# Substitutions in a minibinder against a DUF4176 protein

The starting design is a 65-residue minibinder with a leading loop and two helices, set against a DUF4176 domain-containing protein from Eubacteriales.

Target sequence: MKSLIPAGSIVLLKNAVKRLMVIGVLQQKHSETANGIPAVYDYIGVPYPEGYIGADSAFLFNHEDIKDIVFTGFEDEEREGFLEILSTVYDSARETAEKEADETKEADETK

Starting binder: SKAGLASALGNMTPKERRDARRFFRAAIPAARKMLRDAERAGSSPQRIRLIKRVLKLSQHNLRQA

Here is the predicted structure of the unmutated complex.
């Protein structure tokens, strides 16, 4: 299971000067997808210290984009349970969606 | 990276919207199966509440896609 830092963490991304506060994990985003599956990003964050200041202030990024973890947010069993359950559900959803996308592609190729 | 800075709340293209709907349509029965399995296994009330929260989150995301 992928270990992610908690919401509430403050990070600095590579090649950035503005810190972000993590406000969510395992976020889907529209993307150029393979097999009709939306990209899943490890985190969604907002600028620190401003917080949420509008729709354009939220950014998606992955753990490998992080240069420095300035502050690690609150960790407890509830957080770990949520992450485990969400990851499990999303892995199953990805598998099902990949199967459906493949079936659509095969049908189009037959026609 | 600049790819990591893409707006999370931008409008989806029709293809992206269709892909998101397919994903969350699959997430709902996966969460329901996990809930049934947890209830059958006598899982803790805390675990059952978290599975229900993930189910509700999936339903919300489908409505938004």
């Amino acid at each position: 299971m992928k270990s992610l830092i908690p919401a509430g963490s403050i990070v600095l991304l590579k090649n950035a000067v503005k810190r972000l506060m993590v406000i969510g994990v395992l976020q889907q985003k529209h993307s150029e997808t393979a097999n009709g599956i939306p990209a899943v990003y490890d985190y969604i964050g907002v600028p620190y210290p401003e917080g949420y200041i509008g729709a354009d202030s939220a950014f998606l990024f992955n753990h490998e984009d992080i240069k420095d973890i300035v502050f690690t947010g609150f960790e407890d069993e509830e957080r770990e349970g949520f992450l485990e359950i969400l990851s499990t559900v999303y892995d199953s959803a990805r598998e099902t969606a990949e199967k459906e996308a493949d079936e659509t592609k095969e049908a189009d190729e037959t026609k | 990276s600049k790819a990591g800075l893409a707006s999370a709340l931008g409008n989806m293209t029709p293809k992206e919207r269709r892909d998101a709907r397919r994903f969350f349509r699959a997430a709902i029965p996966a969460a329901r199966k996990m809930l049934r399995d947890a209830e059958r296994a006598g899982s803790s009330p805390q675990r059952i509440r978290l599975i229900k929260r993930v189910l509700k989150l999936s339903q919300h995301n489908l409505r938004q896609a």

The binder's first helix places F23 among target Q28, P38, Y90, A93 and R94. Its second lays L50, I51 and V54 against a hydrophobic helical face around target I85, with salt bridges to target E78 and E84 alongside.

All structures and binding effects here are computed, and none is measured. Each candidate carries substitutions in the binder and is compared with the baseline, the best design so far.

## R53S

Binder R53, in the second helix, forms the salt bridge with target E78. Serine in its place is predicted to strengthen binding, and this candidate becomes the baseline. S53 makes no lasting contact, but binder A6 gains a backbone hydrogen bond with target A58 and meets L60. The bridge appears dispensable, perhaps because exposed charges are already well satisfied by water.

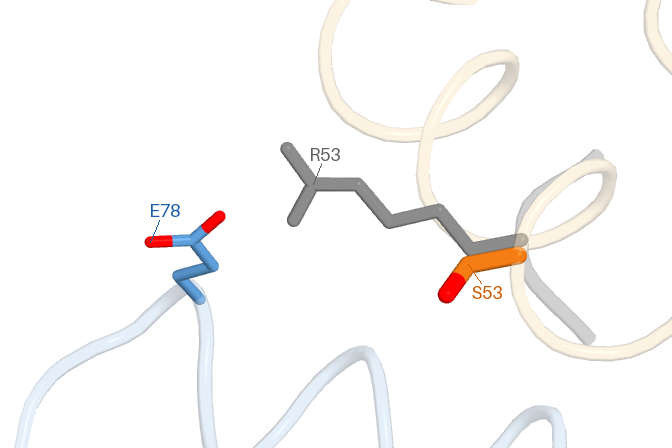
R53S is shown near target E78, with the old side chain gray, the new one orange and target residues blue. Dashes in these pictures mark polar contacts in a single prediction; the text goes by what most predictions agree on, which may be fewer bonds.

## A26L

Binder A26, in the first helix, rests against target A93 and T96. With leucine here the modelled interface deteriorates, so alanine stays. L26 also reaches target A97, but binder F23 loses target R94 and binder M34 loses target V89. The larger side chain may nudge closely fitted helices apart.

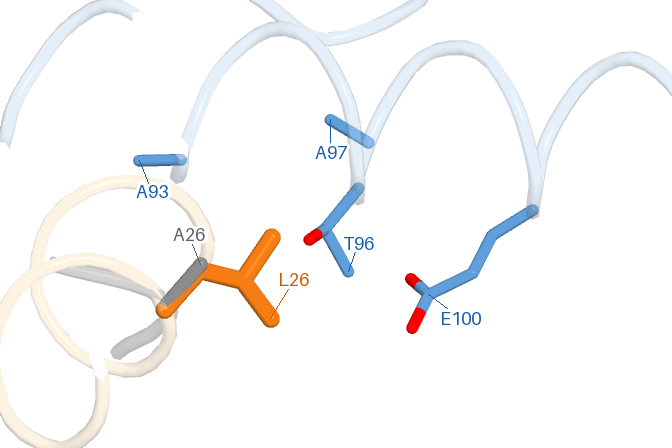
A26L is shown with target A93, T96, A97 and E100.

## E16S

Early in the first helix, binder E16 lies against target S31. Shortening it to serine is predicted to weaken binding and is not kept. S16 only grazes target I37 and P38, the binder repositions, and its A6 loses target A58 and L60. Glutamate's reach may help hold this end in register.

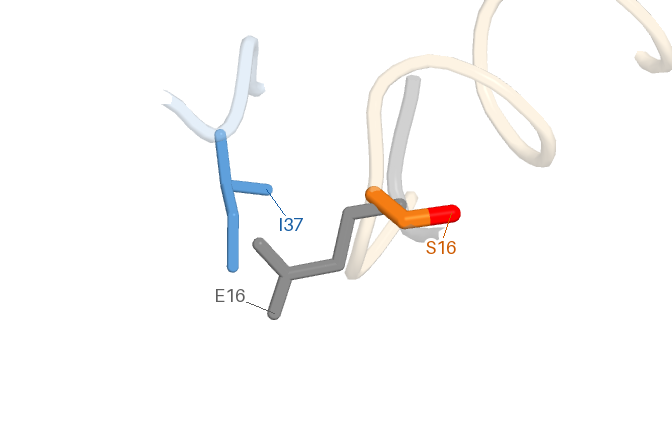
E16S is shown near target I37, with the old binder overlaid on the new pose.

## R47T

Binder R47, in the second helix, pairs with target E84 and contacts I85. The modelled interface deteriorates with threonine, leaving the baseline unchanged. T47 loses the salt bridge and just brushes target I85. Short, polar and a poor helix former, threonine probably offers little in compensation.

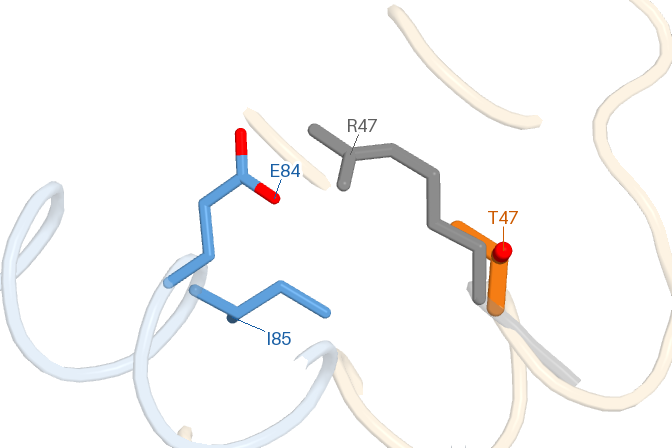
R47T is shown with target E84 and I85.

## V54Q

Binder V54 nestles among target F82, I85, L86 and V89. Glutamine is predicted to weaken binding greatly, and valine is retained. Q54 loses target F82 while keeping the others. Its amide likely pays for shedding water in a hydrophobic patch that offers no hydrogen bond in return.

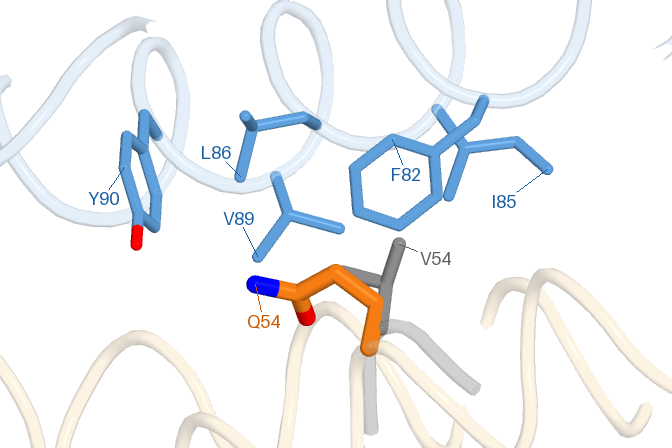
V54Q is shown with target F82, I85, L86, V89 and Y90.

## K2P, P29R and R49K

Binder K2, in the loop, skims target Y41, L60 and D65, while P29 and R49, in the helices, have no persistent contacts. The modelled interface improves, and all three substitutions enter the baseline. P2 and K49 stay clear of the target, R29 lightly meets target T96 and E100, and binder A27 gains target Y90. Removing a helical proline may help, but this candidate cannot apportion the credit.

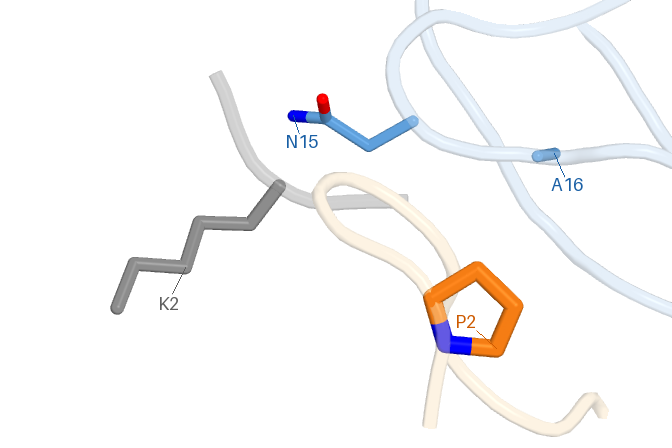
K2P is shown near target N15 and A16, with the old binder overlaid on the new pose.

## R29P

This substitution restores proline where binder R29 brushes target T96 and E100. The modelled interface deteriorates sharply, so arginine remains. P29 makes no lasting contact, binder A27 loses target Y90, and binder L5 loses target F59. Proline cannot donate a backbone hydrogen bond and may distort the helix, which suggests its removal contributed to the preceding gain.

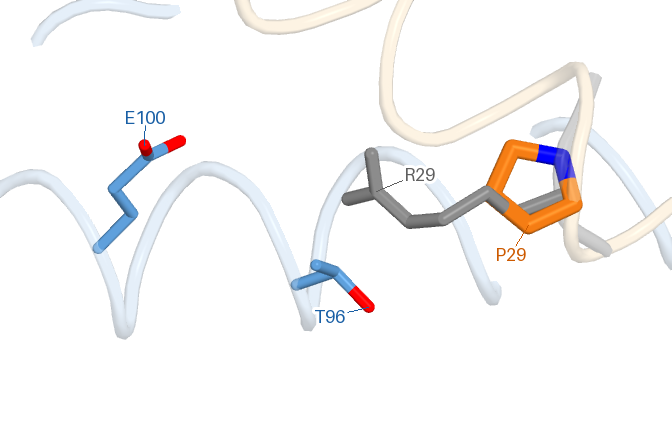
R29P is shown with target T96 and E100.

## F23L

Binder F23 sits between the target's loop residues Q28, I37 and P38 and its helical Y90, A93 and R94. Leucine is predicted to weaken binding substantially and is set aside. L23 keeps the helical contacts but trades the loop contacts for target V40. A broad aromatic ring seems to span this pocket better.

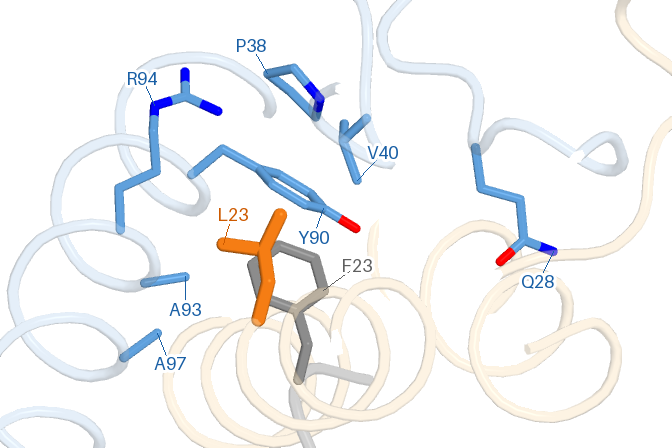
F23L is shown with target Q28, P38, V40, Y90, A93, R94 and A97.

## D19Y

In the first helix, binder D19 lies against target G36. With tyrosine, the modelled interface deteriorates markedly, and the baseline stands. Y19 contacts target A97 instead, and binder E16 loses target S31. A bulky ring may fit poorly beside this loop.

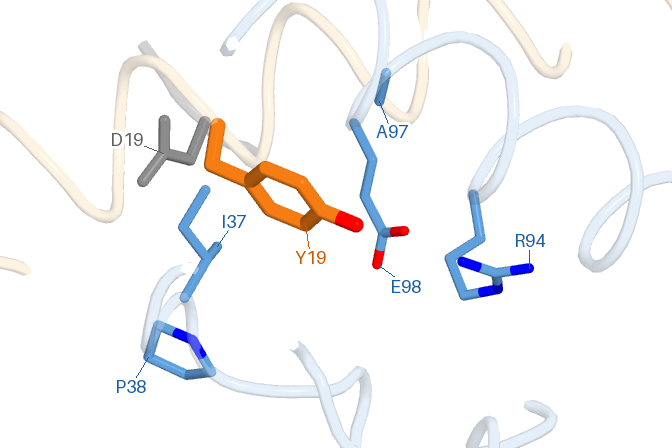
D19Y is shown with target I37, P38, R94, A97 and E98, with the old binder overlaid on the new pose.

## S7K, A8L and A31L

In the binder's loop, S7 grazes target K29 and A8 contacts target A58; in its first helix, A31 meets target V89. Enlarging all three is predicted to weaken binding greatly, and none is kept. K7 and L31 keep their partners, L8 leaves A58 to skim target Q28 and K29, and binder V54 loses target L86 and V89. Crowding is plausible, though no single substitution can be blamed.

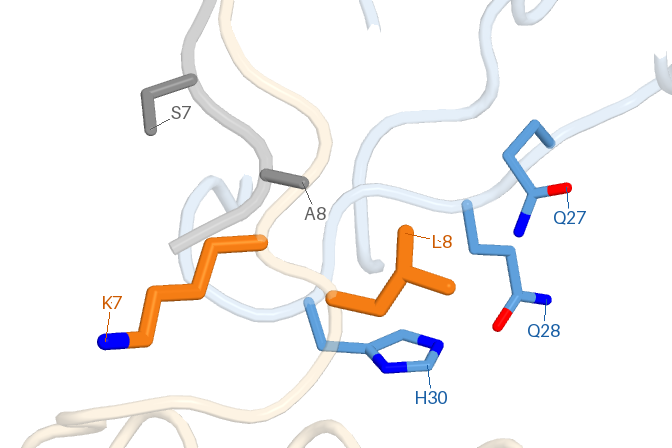
A8L and S7K are shown near target Q27, Q28 and H30, with the old binder overlaid on the new pose.

## R47I

Isoleucine replaces binder R47, the partner of target E84. Predicted binding is essentially unchanged, and the baseline keeps arginine. I47 gives up the salt bridge and only brushes target I85. The bridge thus seems replaceable. Isoleucine's more hydrophobic surface may compensate where threonine's did not, although the two were tried on different baselines.

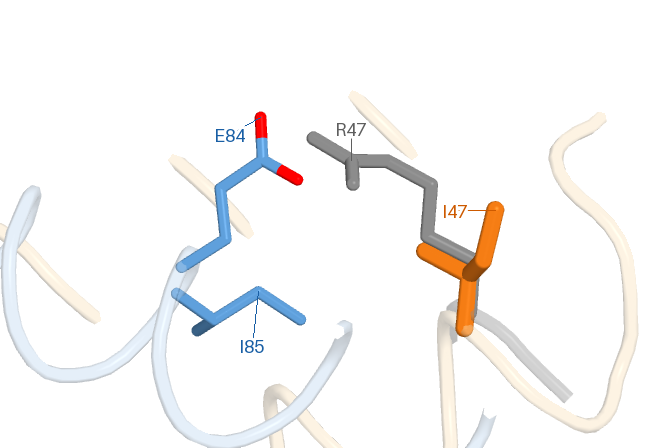
R47I is shown with target E84 and I85.

## L9S, R29M and L57Q

Binder L9 contacts target A55 and D56, R29 grazes target T96 and E100, and L57 skims target F82, L86 and Y90. The modelled interface holds about level, so these substitutions are not adopted. S9 keeps A55 and hydrogen-bonds to D56, Q57 hydrogen-bonds to Y90, and M29 has no lasting partner. Effects may cancel, but methionine's apparent tolerance suggests that avoiding proline at position 29 matters more than charge.

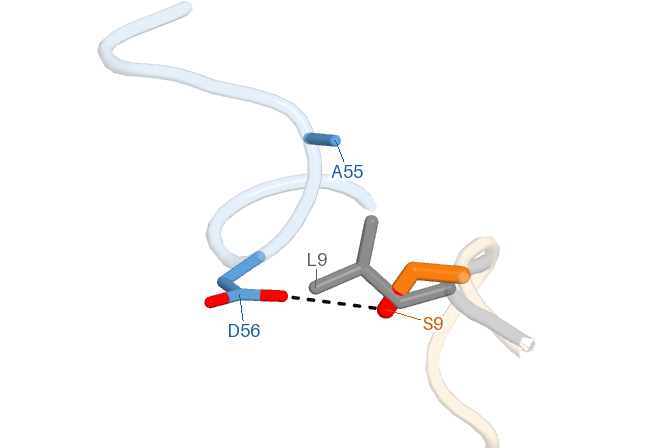
L9S is shown with target A55 and D56.

## P2D

Binder P2, near the chain's start, has no regular contact with the target. Aspartate leaves predicted binding much the same, and proline stays. D2 is equally detached, which probably explains the indifference.

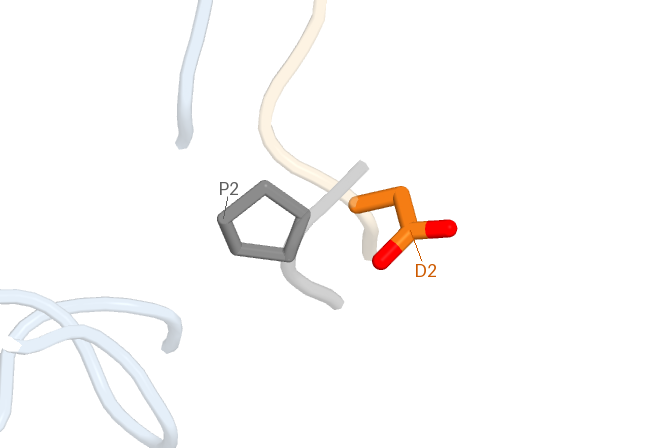
P2D is shown with the old binder overlaid on the new pose and no target residue near enough to draw.

## D19H, R47K and I51F

Binder D19 meets target G36, R47 pairs with target E84, and I51 rests on target I85. Together the substitutions are predicted to weaken binding severely, and the baseline is retained. H19 and F51 keep their partners, K47 forms no salt bridge, and binder M34 loses target I85. Either new ring could crowd its surroundings, but the causes cannot be separated.

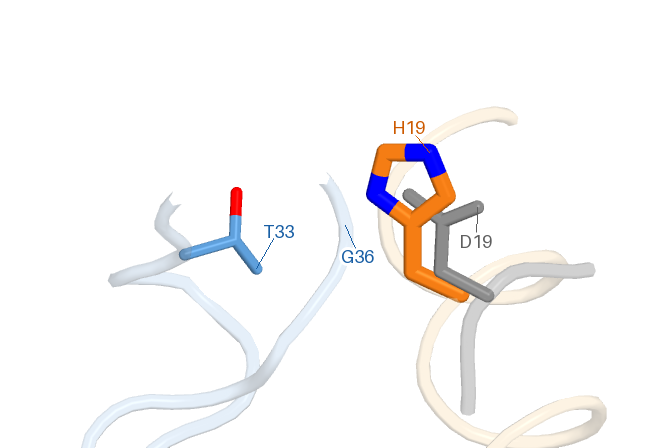
D19H is shown with target T33 and G36.

## N11L, E16T and I51M

Binder N11 brushes target S31, E16 lies against the same residue, and I51 contacts target I85. The modelled interface deteriorates greatly, and none of these is carried forward. L11 is out of contact, T16 grazes target P38, and M51 keeps I85. The binder moves, losing contacts with target H30, G36 and F59. This echoes E16S, though the other substitutions may contribute.

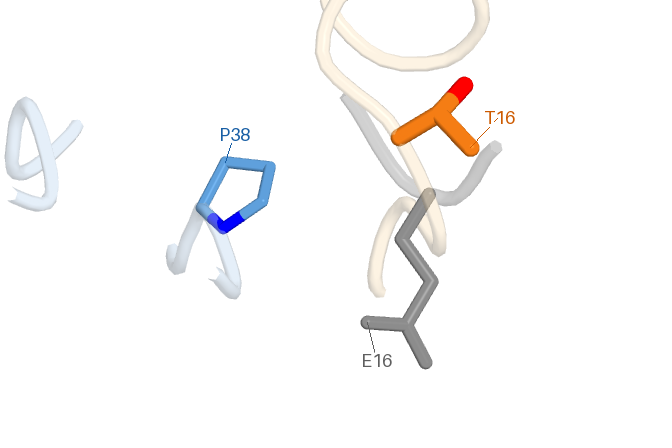
E16T is shown near target P38, with the old binder overlaid on the new pose.

## N61K

Late in the second helix, binder N61 hydrogen-bonds to target Y90. Lysine is predicted to strengthen binding, giving a new baseline. K61 hydrogen-bonds to target Q28 instead, and binder L57 settles against target F82. Lysine's longer reach may tie this helix to the target's loop.

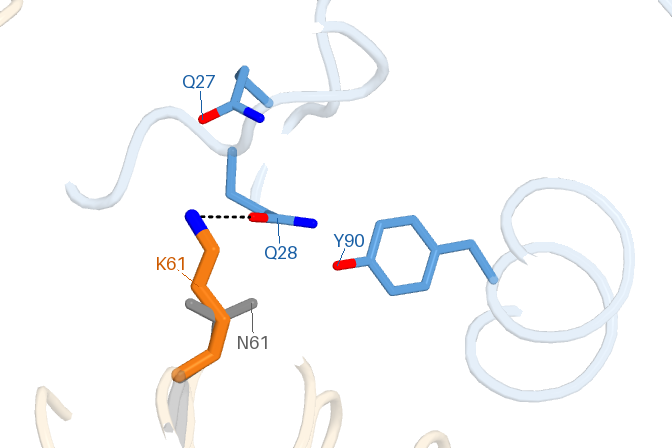
N61K is shown with target Q27, Q28 and Y90.

## The resulting design

The best design carries K2P, P29R, R49K, R53S and N61K. Its predicted binding is far stronger than at the start, and its confidently modelled interface includes a salt bridge from binder R29 to target E100.

Final binder: SPAGLASALGNMTPKERRDARRFFRAAIRAARKMLRDAERAGSSPQRIKLIKSVLKLSQHKLRQA

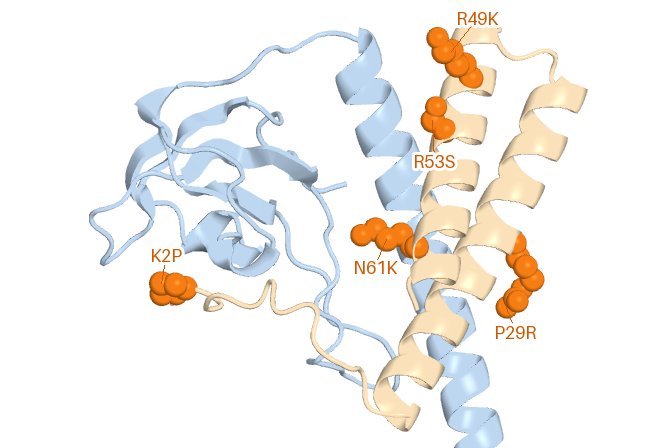
The final complex is shown with the target pale blue, the binder pale orange and the changed side chains as orange spheres.

## What this target wants

The predictions favor two hydrophobic anchors on the binder: an aromatic ring at position 23, between target P38 and Y90, and a compact nonpolar side chain at 54, against target F82, I85, L86 and V89. Binder M34, L50 and I51 extend that second patch.

Around these anchors, they favor small alanine at binder position 26, aspartate at 19 and glutamate at 16 beside the target's loop, a helix-friendly residue at 29, and lysine at 61 to reach target Q28. Salt bridges appear less decisive: serine is preferred to arginine at binder position 53, and 47 accepts isoleucine, though threonine fares worse. The predictions disfavor a polar group at 54, a smaller side chain at 23, proline at 29, and added bulk at 19 or 26.